A phenylalanine on one of the target's loops sits at the heart of this site, with aromatic side chains of the starting binder gathered around it. The target is a SnoaL-like domain-containing protein from Lasiodiplodia theobromae, and the sequence shown may be just one domain of it. The binder is a 78-residue minibinder. Every structure and binding verdict here comes from computation, not experiment.

Target sequence: MLILSSTILYALTSFLPLTAGIATPELAETPTSKYNLNSHCPPRTATIEEQRAAFANFTNLIYTPGGNVTEAYLTYVAEDYIQHNPNTLSGRQNSIDAVQAVIDAGATFEVINTAFEDDWGYAFLRVNFAGAAQPTAVVDILRMNGSCIVEHWDVMQERPANATNPIAM

Starting design: DKDDPNKIKKFHVKIWVFYKDLNSDDNKAKSKVINFYVNATDSDLEKIIQKKLEKLKKKFEGKYEIVLVFVFVTQLID

The two are predicted to dock like this:
């Protein structure tokens, strides 16, 4: 039996994200300003080497166990972040919520390779969803405007259980 | 056979659902997976998946907040 695999990601009607963006007045104990002290956004002029460092730092915070997802996005990503993943709406908070949910549910990441060129960063990884018998290959694609990550795409494919190639994905 | 829009094909569908319990103090998301096989045209497959997702959304209403859903489709050739 020959098994052909194709992965189709469907865009769902948006579930109302937790975007209660009601700004509250600053209070004393854990002030919101702490999250924004070293923000790379809104965009400022940056060299390619500064961009490569920002991309590396962002991906390390997201893909390393124990990394702080909220800190990563608040530091490196634009508030009006443009999202092309069919299951996540645009806006930085929507991406924080989505990534945090995947991590909270027990997913782990194995970074295979990264590259950065001409304002575009690429992270090729395997995601191991909790309880899955097979990994999912993912390429995260990020566009920077100067210092700031402003736009995201991804592609995903789950490894077929009956893959002919023993080193598939 | 490959581009016939009316051809019945065999599919395996896996739906990953990430959700939070609306009545829990734990703010951590959980996951659920739904697996099924279906024989369908491409167009009917899309409708079947959409119907399953609507049913899930209705079942979760008032209990859980769905944060993210992934749908993986594999065509099987016998």
């Amino acid at each position: 039996m020959l098994i052909l695999s194709s992965t189709i990601l469907y865009a769902l009607t948006s579930f109302l994200p937790l975007t209660a963006g009601i700004a509250t007045p600053e209070l004393a104990e854990t002030p919101t300003s702490k999250y924004n002290l070293n923000s790379h956004c809104p965009p400022r002029t940056a060299t390619i080497e500064e961009q490569r460092a920002a991309f590396a730092n962002f991906t390390n915070l997201i893909y390393t166990p124990g990394g702080n997802v909220t800190e990563a996005y608040l530091t490196y990503v634009a508030e009006d972040y443009i999202q092309h993943n069919p299951n996540t709406l645009s806006g930085r908070q929507n991406s924080i919520d989505a990534v945090q949910a995947v991590i909270d549910a027990g997913a782990t990441f194995e970074v295979i390779n990264t590259a950065f060129e001409d304002d575009w960063g690429y992270a090729f990884l395997r995601v191991n969803f909790a309880g899955a018998a097979q990994p999912t290959a993912v390429v995260d694609i990020l566009r920077m405007n100067g210092s700031c990550i402003v736009e995201h795409w991804d592609v995903m494919q789950e490894r077929p259980a009956n893959a002919t190639n023993p080193i598939a994905m | 056979d490959k581009d016939d829009p009316n051809k019945i094909k065999k599919f395996h569908v896996k739906i990953w659902v990430f959700y939070k319990d609306l009545n829990s103090d734990d703010n951590k998301a959980k996951s659920k997976v739904i697996n099924f096989y279906v024989n369908a045209t491409d167009s009917d497959l899309e409708k079947i998946i959409q119907k399953k997702l609507e049913k899930l959304k209705k079942k979760f209403e008032g209990k859980y907040e769905i944060v993210l859903v992934f749908v993986f489709v594999t065509q099987l050739i016998d």

The binder's strands face that phenylalanine, the target's Phe129, along with the target's Glu158 and the helix carrying Ala101, Val102 and Ala105. The binder's helix and tail meet the target's N-terminal segment. Each mutant is built on the running best and compared with it.

## Mutant S31L

In the S31L mutant, the predicted interaction with the target is weakened. Ser31, on the binder's second strand, only grazes the target's Ala105 and Ala130. Leucine adds nonpolar bulk there, but no reliable bound arrangement emerges, so the contacts cannot explain the loss. The starting design remains the running best.

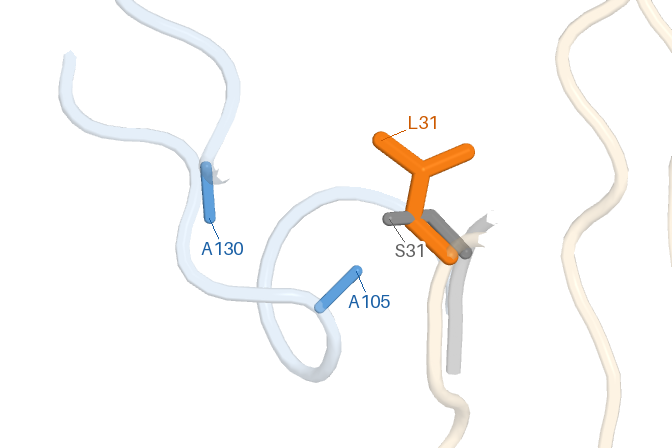
S31L beside the target's Ala105 and Ala130, with the old side chain in gray, the new one in orange and target residues in blue. The close-ups each come from a single predicted structure, whose polar contacts are dashed; the discussion ignores those that don't recur across predictions.

## Mutant Q75I

For Q75I, the computed binding verdict is unfavorable. Gln75, on the binder's third strand, makes a backbone hydrogen bond with the target's Leu4. Isoleucine could in principle keep that bond, yet the mutant has no dependable placement on the target, and the cause is unclear. Gln75 stays.

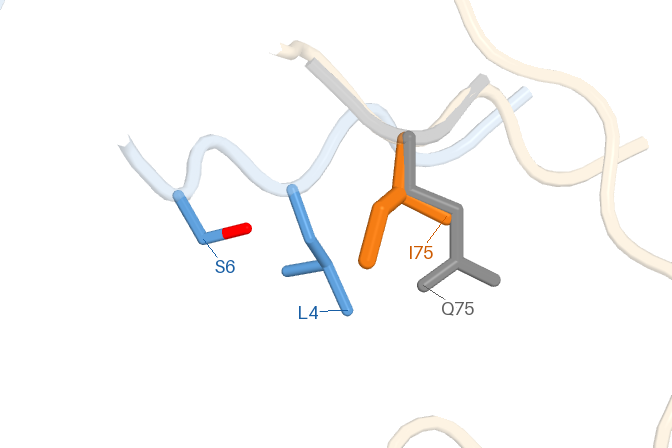
Q75I with the target's Leu4 and Ser6.

## Mutant A29E

If A29E is introduced, binding is expected to be impaired. Ala29, in a binder loop, rests against the target's Ala101. With glutamate, the modelled complex is uncertain. A longer, charged side chain may fit poorly against this helix, which also carries the target's acidic Asp97 and Asp104. The edit is dropped.

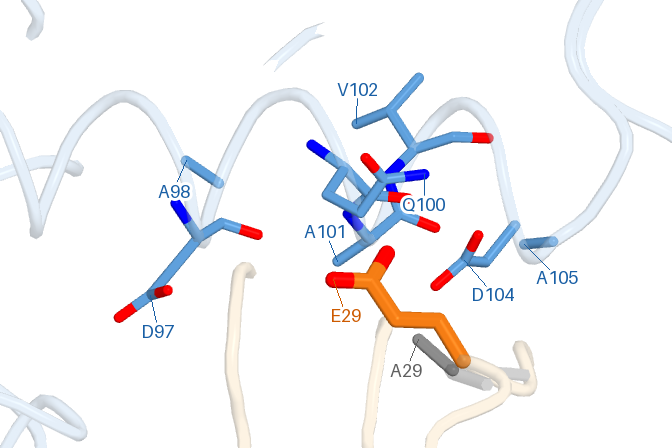
A29E, laid onto the earlier design's pose, with the target's Asp97, Ala101 and Asp104.

## Mutant K57E

The predicted outcome for K57E, against the running best, is a gain. Lys57, on the binder's helix, has no lasting contact with the target, and glutamate only brushes the target's Pro17. The binder repositions, however, and its Phe70 now reaches the target's Val102. The benefit may come from that added nonpolar packing, though the contacts do not show how the charge reversal produces it. K57E is carried forward.

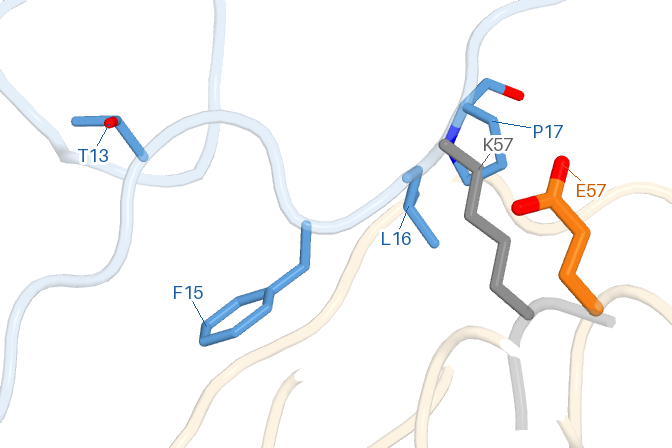
K57E near the target's Phe15, Leu16 and Pro17.

## Mutant W16Y/S31L

W16Y/S31L is predicted to bind more tightly than the running best. Trp16, on the binder's first strand, lies against the target's Phe129 and Ala132. Tyrosine keeps that packing and also leans on the target's Glu158, forming a hydrogen bond with it. Leu31 lightly touches the target's Ala105, Phe129 and Ala130. As the binder shifts, its Phe72 gains the target's Gln157, while its Phe18 and Val67 leave the target's Ala101.

A ring bearing a hydroxyl plausibly suits a spot between an aromatic residue and a carboxylate. Still, W16Y is not tested alone, and S31L by itself lost ground in an earlier background, so the credit belongs to the pair. Both edits are kept.

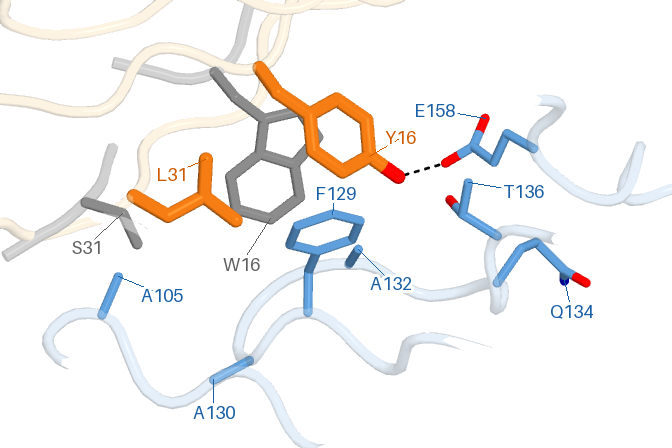
W16Y/S31L with the target's Ala105, Phe129, Ala132 and Glu158.

## Mutant F70E

With F70E, the modelled interaction is weakened. Phe70, on the binder's third strand, sits among the target's Asn87, Val102, Phe129 and Met156. Glutamate hydrogen-bonds to Asn87 and still meets Met156, but gives up Val102 and Phe129. The binder moves, gaining some contact with the target's helix while its Tyr16 loses packing on the target's Glu158. A hydrogen bond seems poor compensation for putting a charge in a largely nonpolar pocket. Phe70 is retained.

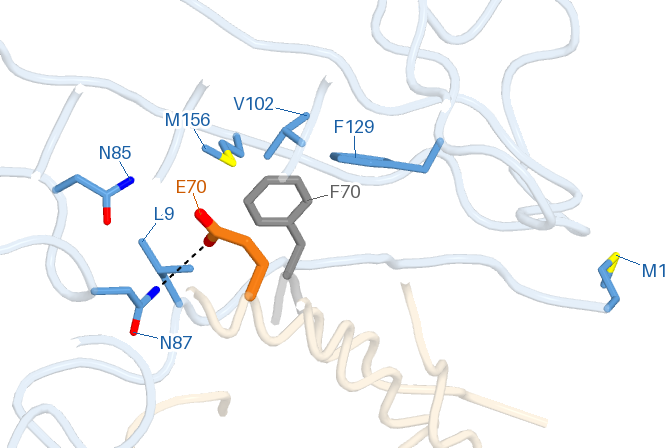
F70E among the target's Asn87, Val102, Phe129 and Met156.

## Mutant V71P

Looking at V71P, the predicted verdict is neutral. Val71, on the binder's third strand, has no persistent target contact in the running best, and proline just skims the target's Asn87 in a shifted pose. Proline often disrupts strands, but here it brings no evident cost or benefit. It is not adopted.

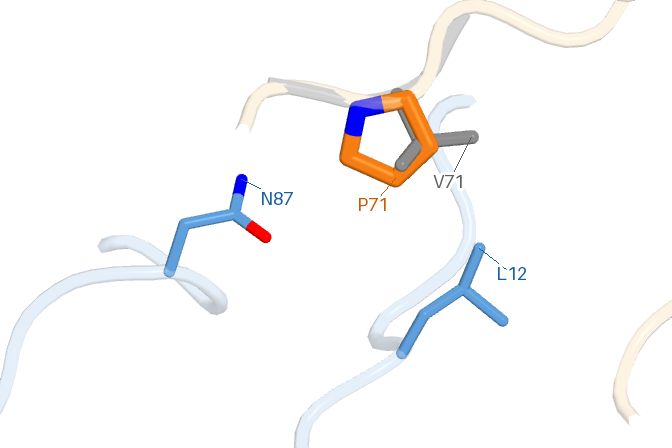
V71P near the target's Leu12 and Asn87, with the old binder laid onto the new pose.

## Mutant K28E/F72L

If K28E/F72L is introduced, the prediction is severe impairment. The binder's loop residue Lys28 lies against the target's Asp104, and its third-strand Phe72 spans the target's Thr136, Met156, Gln157 and Glu158. The mutant yields no trustworthy complex. Glutamate could repel Asp104, and leucine could cover less surface than the ring does, but the two effects cannot be separated. Neither edit is kept.

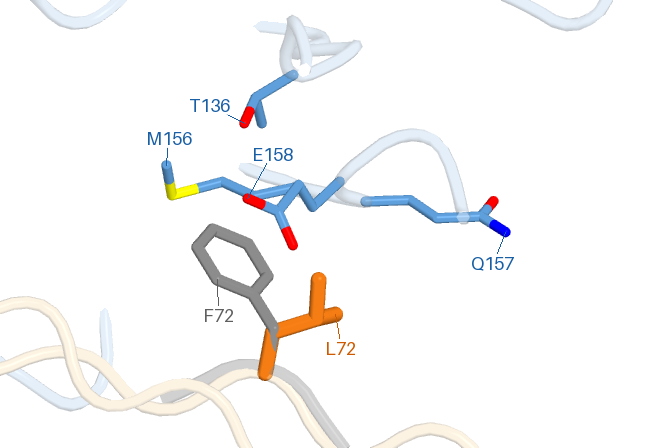
F72L, laid onto the earlier design's pose, with the target's Thr136, Met156, Gln157 and Glu158.

## Mutant F18L/A29I

Relative to the running best, F18L/A29I comes out as a predicted loss. Phe18, on the binder's first strand, bridges the target's Val102, Ala105 and Phe129, whereas leucine reaches only Val102. At binder position 29, isoleucine trades the target's Ala101 for Asp104 and Ala105, and the binder's Lys28 loses Asp104.

The shifted binder picks up contacts elsewhere, including a backbone hydrogen bond from its Val73 to the target's Ile8, but these do not make up the difference. The smaller residue at 18, the larger one at 29, or both may be responsible. The running best stands.

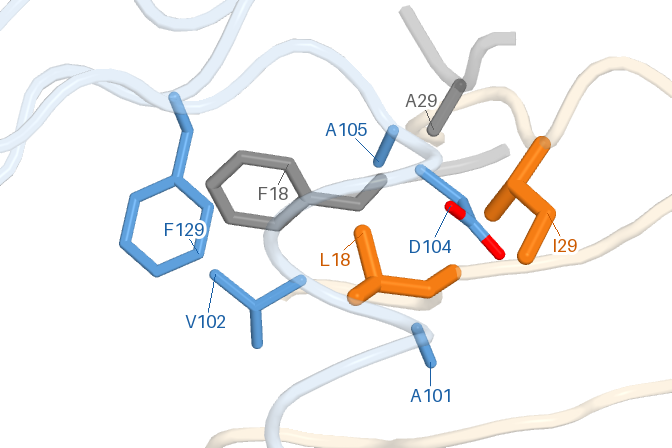
F18L/A29I with the target's Ala101, Val102, Asp104, Ala105 and Phe129.

## Mutant L31A/E65N

L31A/E65N is expected to bind more loosely than the running best. The binder's Ala31 settles on the target's Ala130, without leucine's light touch on Ala105 and Phe129. Binder position 65, on the third strand, makes no sustained contact as glutamate or asparagine. In the altered pose, the binder's Val33 gains the target's Gly131, but its Phe18 loses Phe129 and its Phe72 loses Gln157. Thinner aromatic packing may explain the result, although neither edit is isolated. Both are set aside.

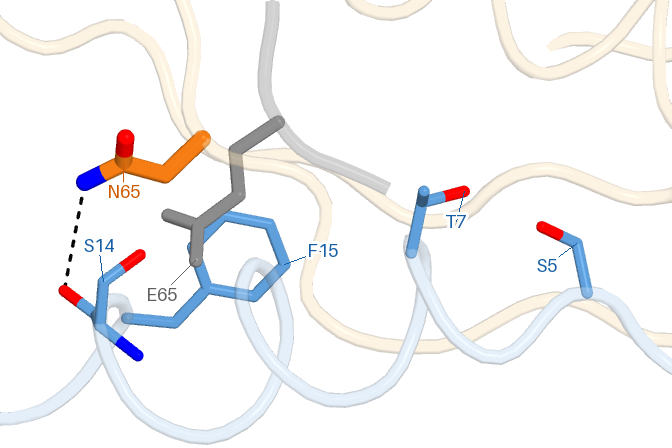
E65N near the target's Ser5, Thr7, Ser14 and Phe15.

## Mutant Y16F/L68Q

In the Y16F/L68Q mutant, the computed interaction is greatly weakened. The binder's Phe16 keeps tyrosine's packing partners but cannot hydrogen-bond to the target's Glu158. On the binder's third strand, Leu68 nestles against the target's Asn87 and Ala98, and glutamine exchanges this for a hydrogen bond to the target's Thr88. The binder also shifts, and its Phe72 loses the target's Gln157. The missing hydroxyl and the lost leucine packing could each contribute. Tyr16 and Leu68 stay.

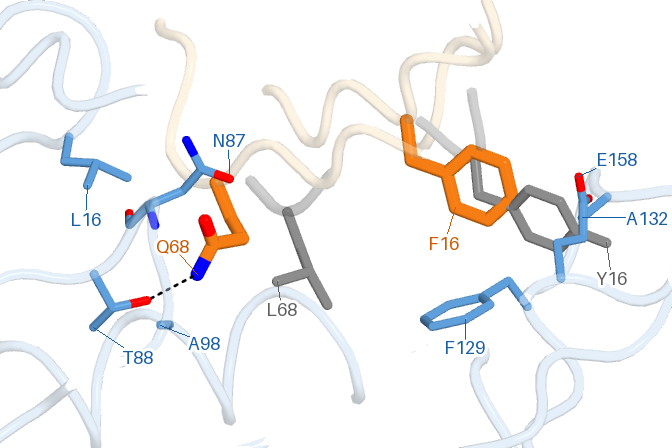
Y16F/L68Q with the target's Asn87, Thr88, Ala98, Phe129 and Glu158.

## Mutant F18Y

For F18Y, the predicted verdict is strongly unfavorable. The binder's Phe18 occupies a nonpolar patch formed by the target's Val102, Ala105 and Phe129, and with tyrosine no convincing bound structure is found. The only addition is a hydroxyl, which suggests that the patch lacks either room or a polar partner for it. The edit is discarded.

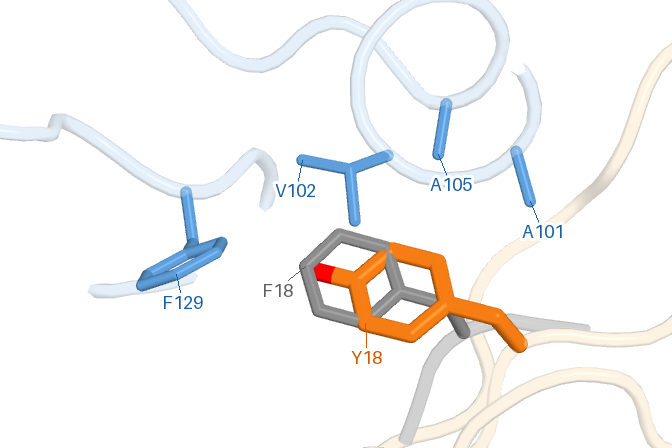
F18Y with the target's Ala101, Val102, Ala105 and Phe129.

## Mutant V33I

Introducing V33I brings a predicted improvement in binding. Val33, on the binder's second strand, hardly reaches the target's Gly131. With the pose adjusted, isoleucine sits against the target's Ala132. Its extra carbon probably closes a small gap to this loop while keeping the branched shape that suits a strand. V33I joins the running best.

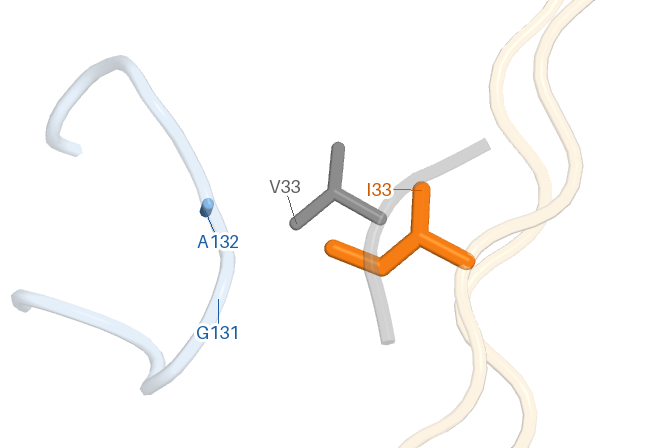
V33I beside the target's Gly131 and Ala132.

## Mutant E57L

The computed outcome for E57L, compared with the running best, is a loss. The binder's Glu57 has no stable target contact at this stage, while leucine meets the target's Phe15. The binder's Val67 also regains the target's Ala101. However, its Leu31 loses the target's Phe129 and its Phe70 loses Val102. The latter contact arrived with K57E, which suggests that position 57 matters indirectly, through packing at the center of the site. Glu57 remains.

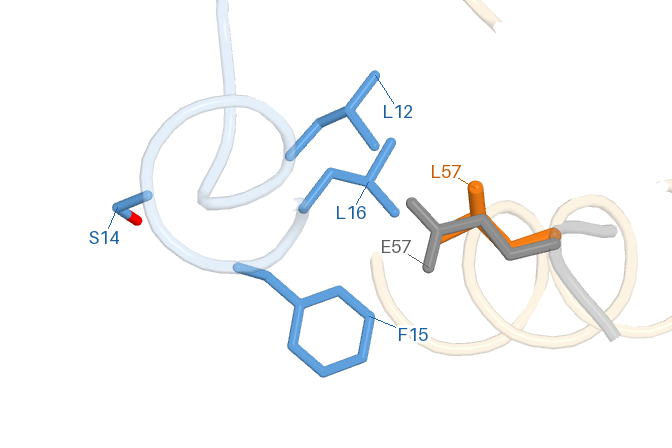
E57L near the target's Leu12, Phe15 and Leu16.

## Mutant Y16K/I77K

Y16K/I77K is predicted to bind far more loosely than the running best. The binder's Lys16 forms a salt bridge with the target's Glu158 and still touches Phe129, but loses tyrosine's packing on Ala132 and Glu158. In the binder's tail, Ile77 rests on the target's Leu4, whereas lysine finds no regular partner. The binder's Leu31 also loses the target's Phe129. The salt bridge apparently cannot offset the combined loss of packing, though each edit's share is unknown. Neither is carried forward.

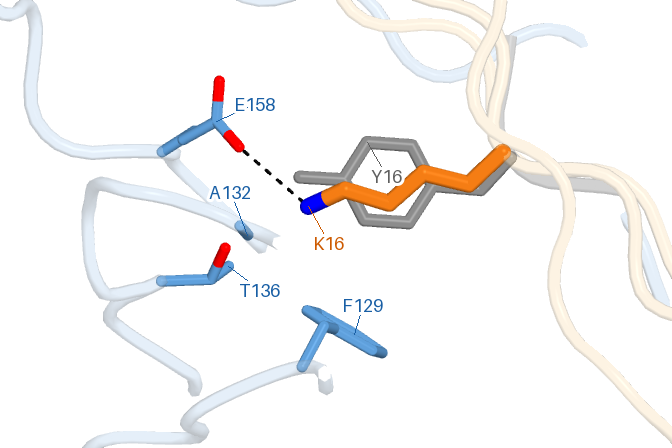
Y16K with the target's Phe129, Ala132 and Glu158.

## Mutant D44E

With D44E, the modelled interaction is preserved. Position 44, on the binder's helix, makes no lasting target contact with either residue. Lengthening an acidic side chain away from the interface would be expected to matter little. Asp44 stays.

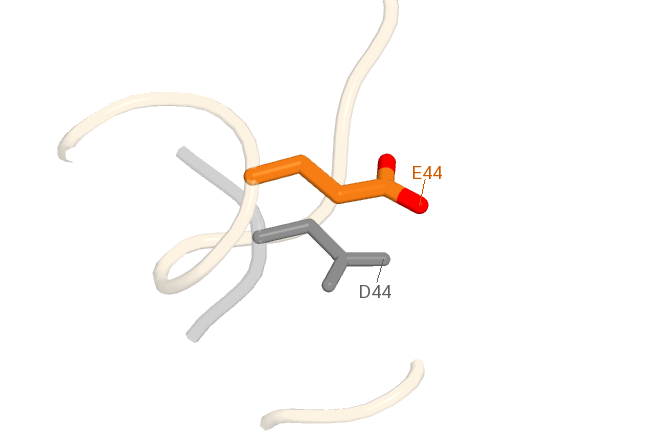
D44E, with no target residue close enough to be drawn.

## Mutant K14S

Looking at K14S, the computed binding verdict is favorable. Lys14, on the binder's first strand, lies along the target's Glu158 and forms a salt bridge with it. Serine replaces this with a hydrogen bond, and the binder's Thr74 gains contact with the target's Pro160. An exposed salt bridge is often worth little, and a short side chain may let this edge of the binder settle more snugly. K14S is kept.

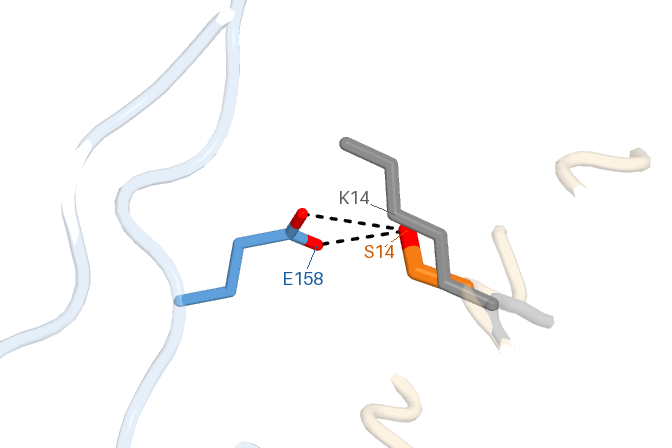
K14S beside the target's Glu158.

## The resulting design

The best design overall carries K14S/W16Y/S31L/V33I/K57E. It is predicted to bind far better than the start, and its interface is modelled with confidence.

Final design: DKDDPNKIKKFHVSIYVFYKDLNSDDNKAKLKIINFYVNATDSDLEKIIQKKLEKLEKKFEGKYEIVLVFVFVTQLID

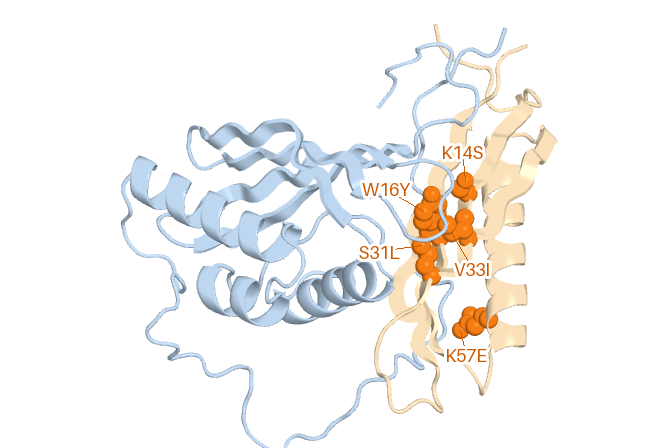
The whole final complex, with the target in pale blue, the binder in pale orange and the side chains that differ from the start as orange spheres.

## What this target wants

The predictions favor a nonpolar core around the target's Phe129, with phenylalanine at binder positions 18 and 70. Tyrosine at 18 and glutamate at 70 each lose ground alone. Isoleucine at 33 adds packing on the target's Ala132, while leucine at 31 helps only as part of a pair with Tyr16. At the target's Glu158, the favored partners are the hydroxyl-bearing Ser14 and Tyr16, and a salt bridge offers no guarantee of a better prediction.

The binder's Lys28, Leu68, Phe72 and Ile77 are worth preserving, though the evidence comes only from paired edits. The predictions also favor a small alanine at 29, glutamine over isoleucine at 75, and glutamate over lysine or leucine at 57. Positions 44 and 71 tolerate the edits tried. Above all, the models argue against putting polar groups into the nonpolar core, or adding a peripheral contact at the expense of packing around the target's Phe129 and Val102.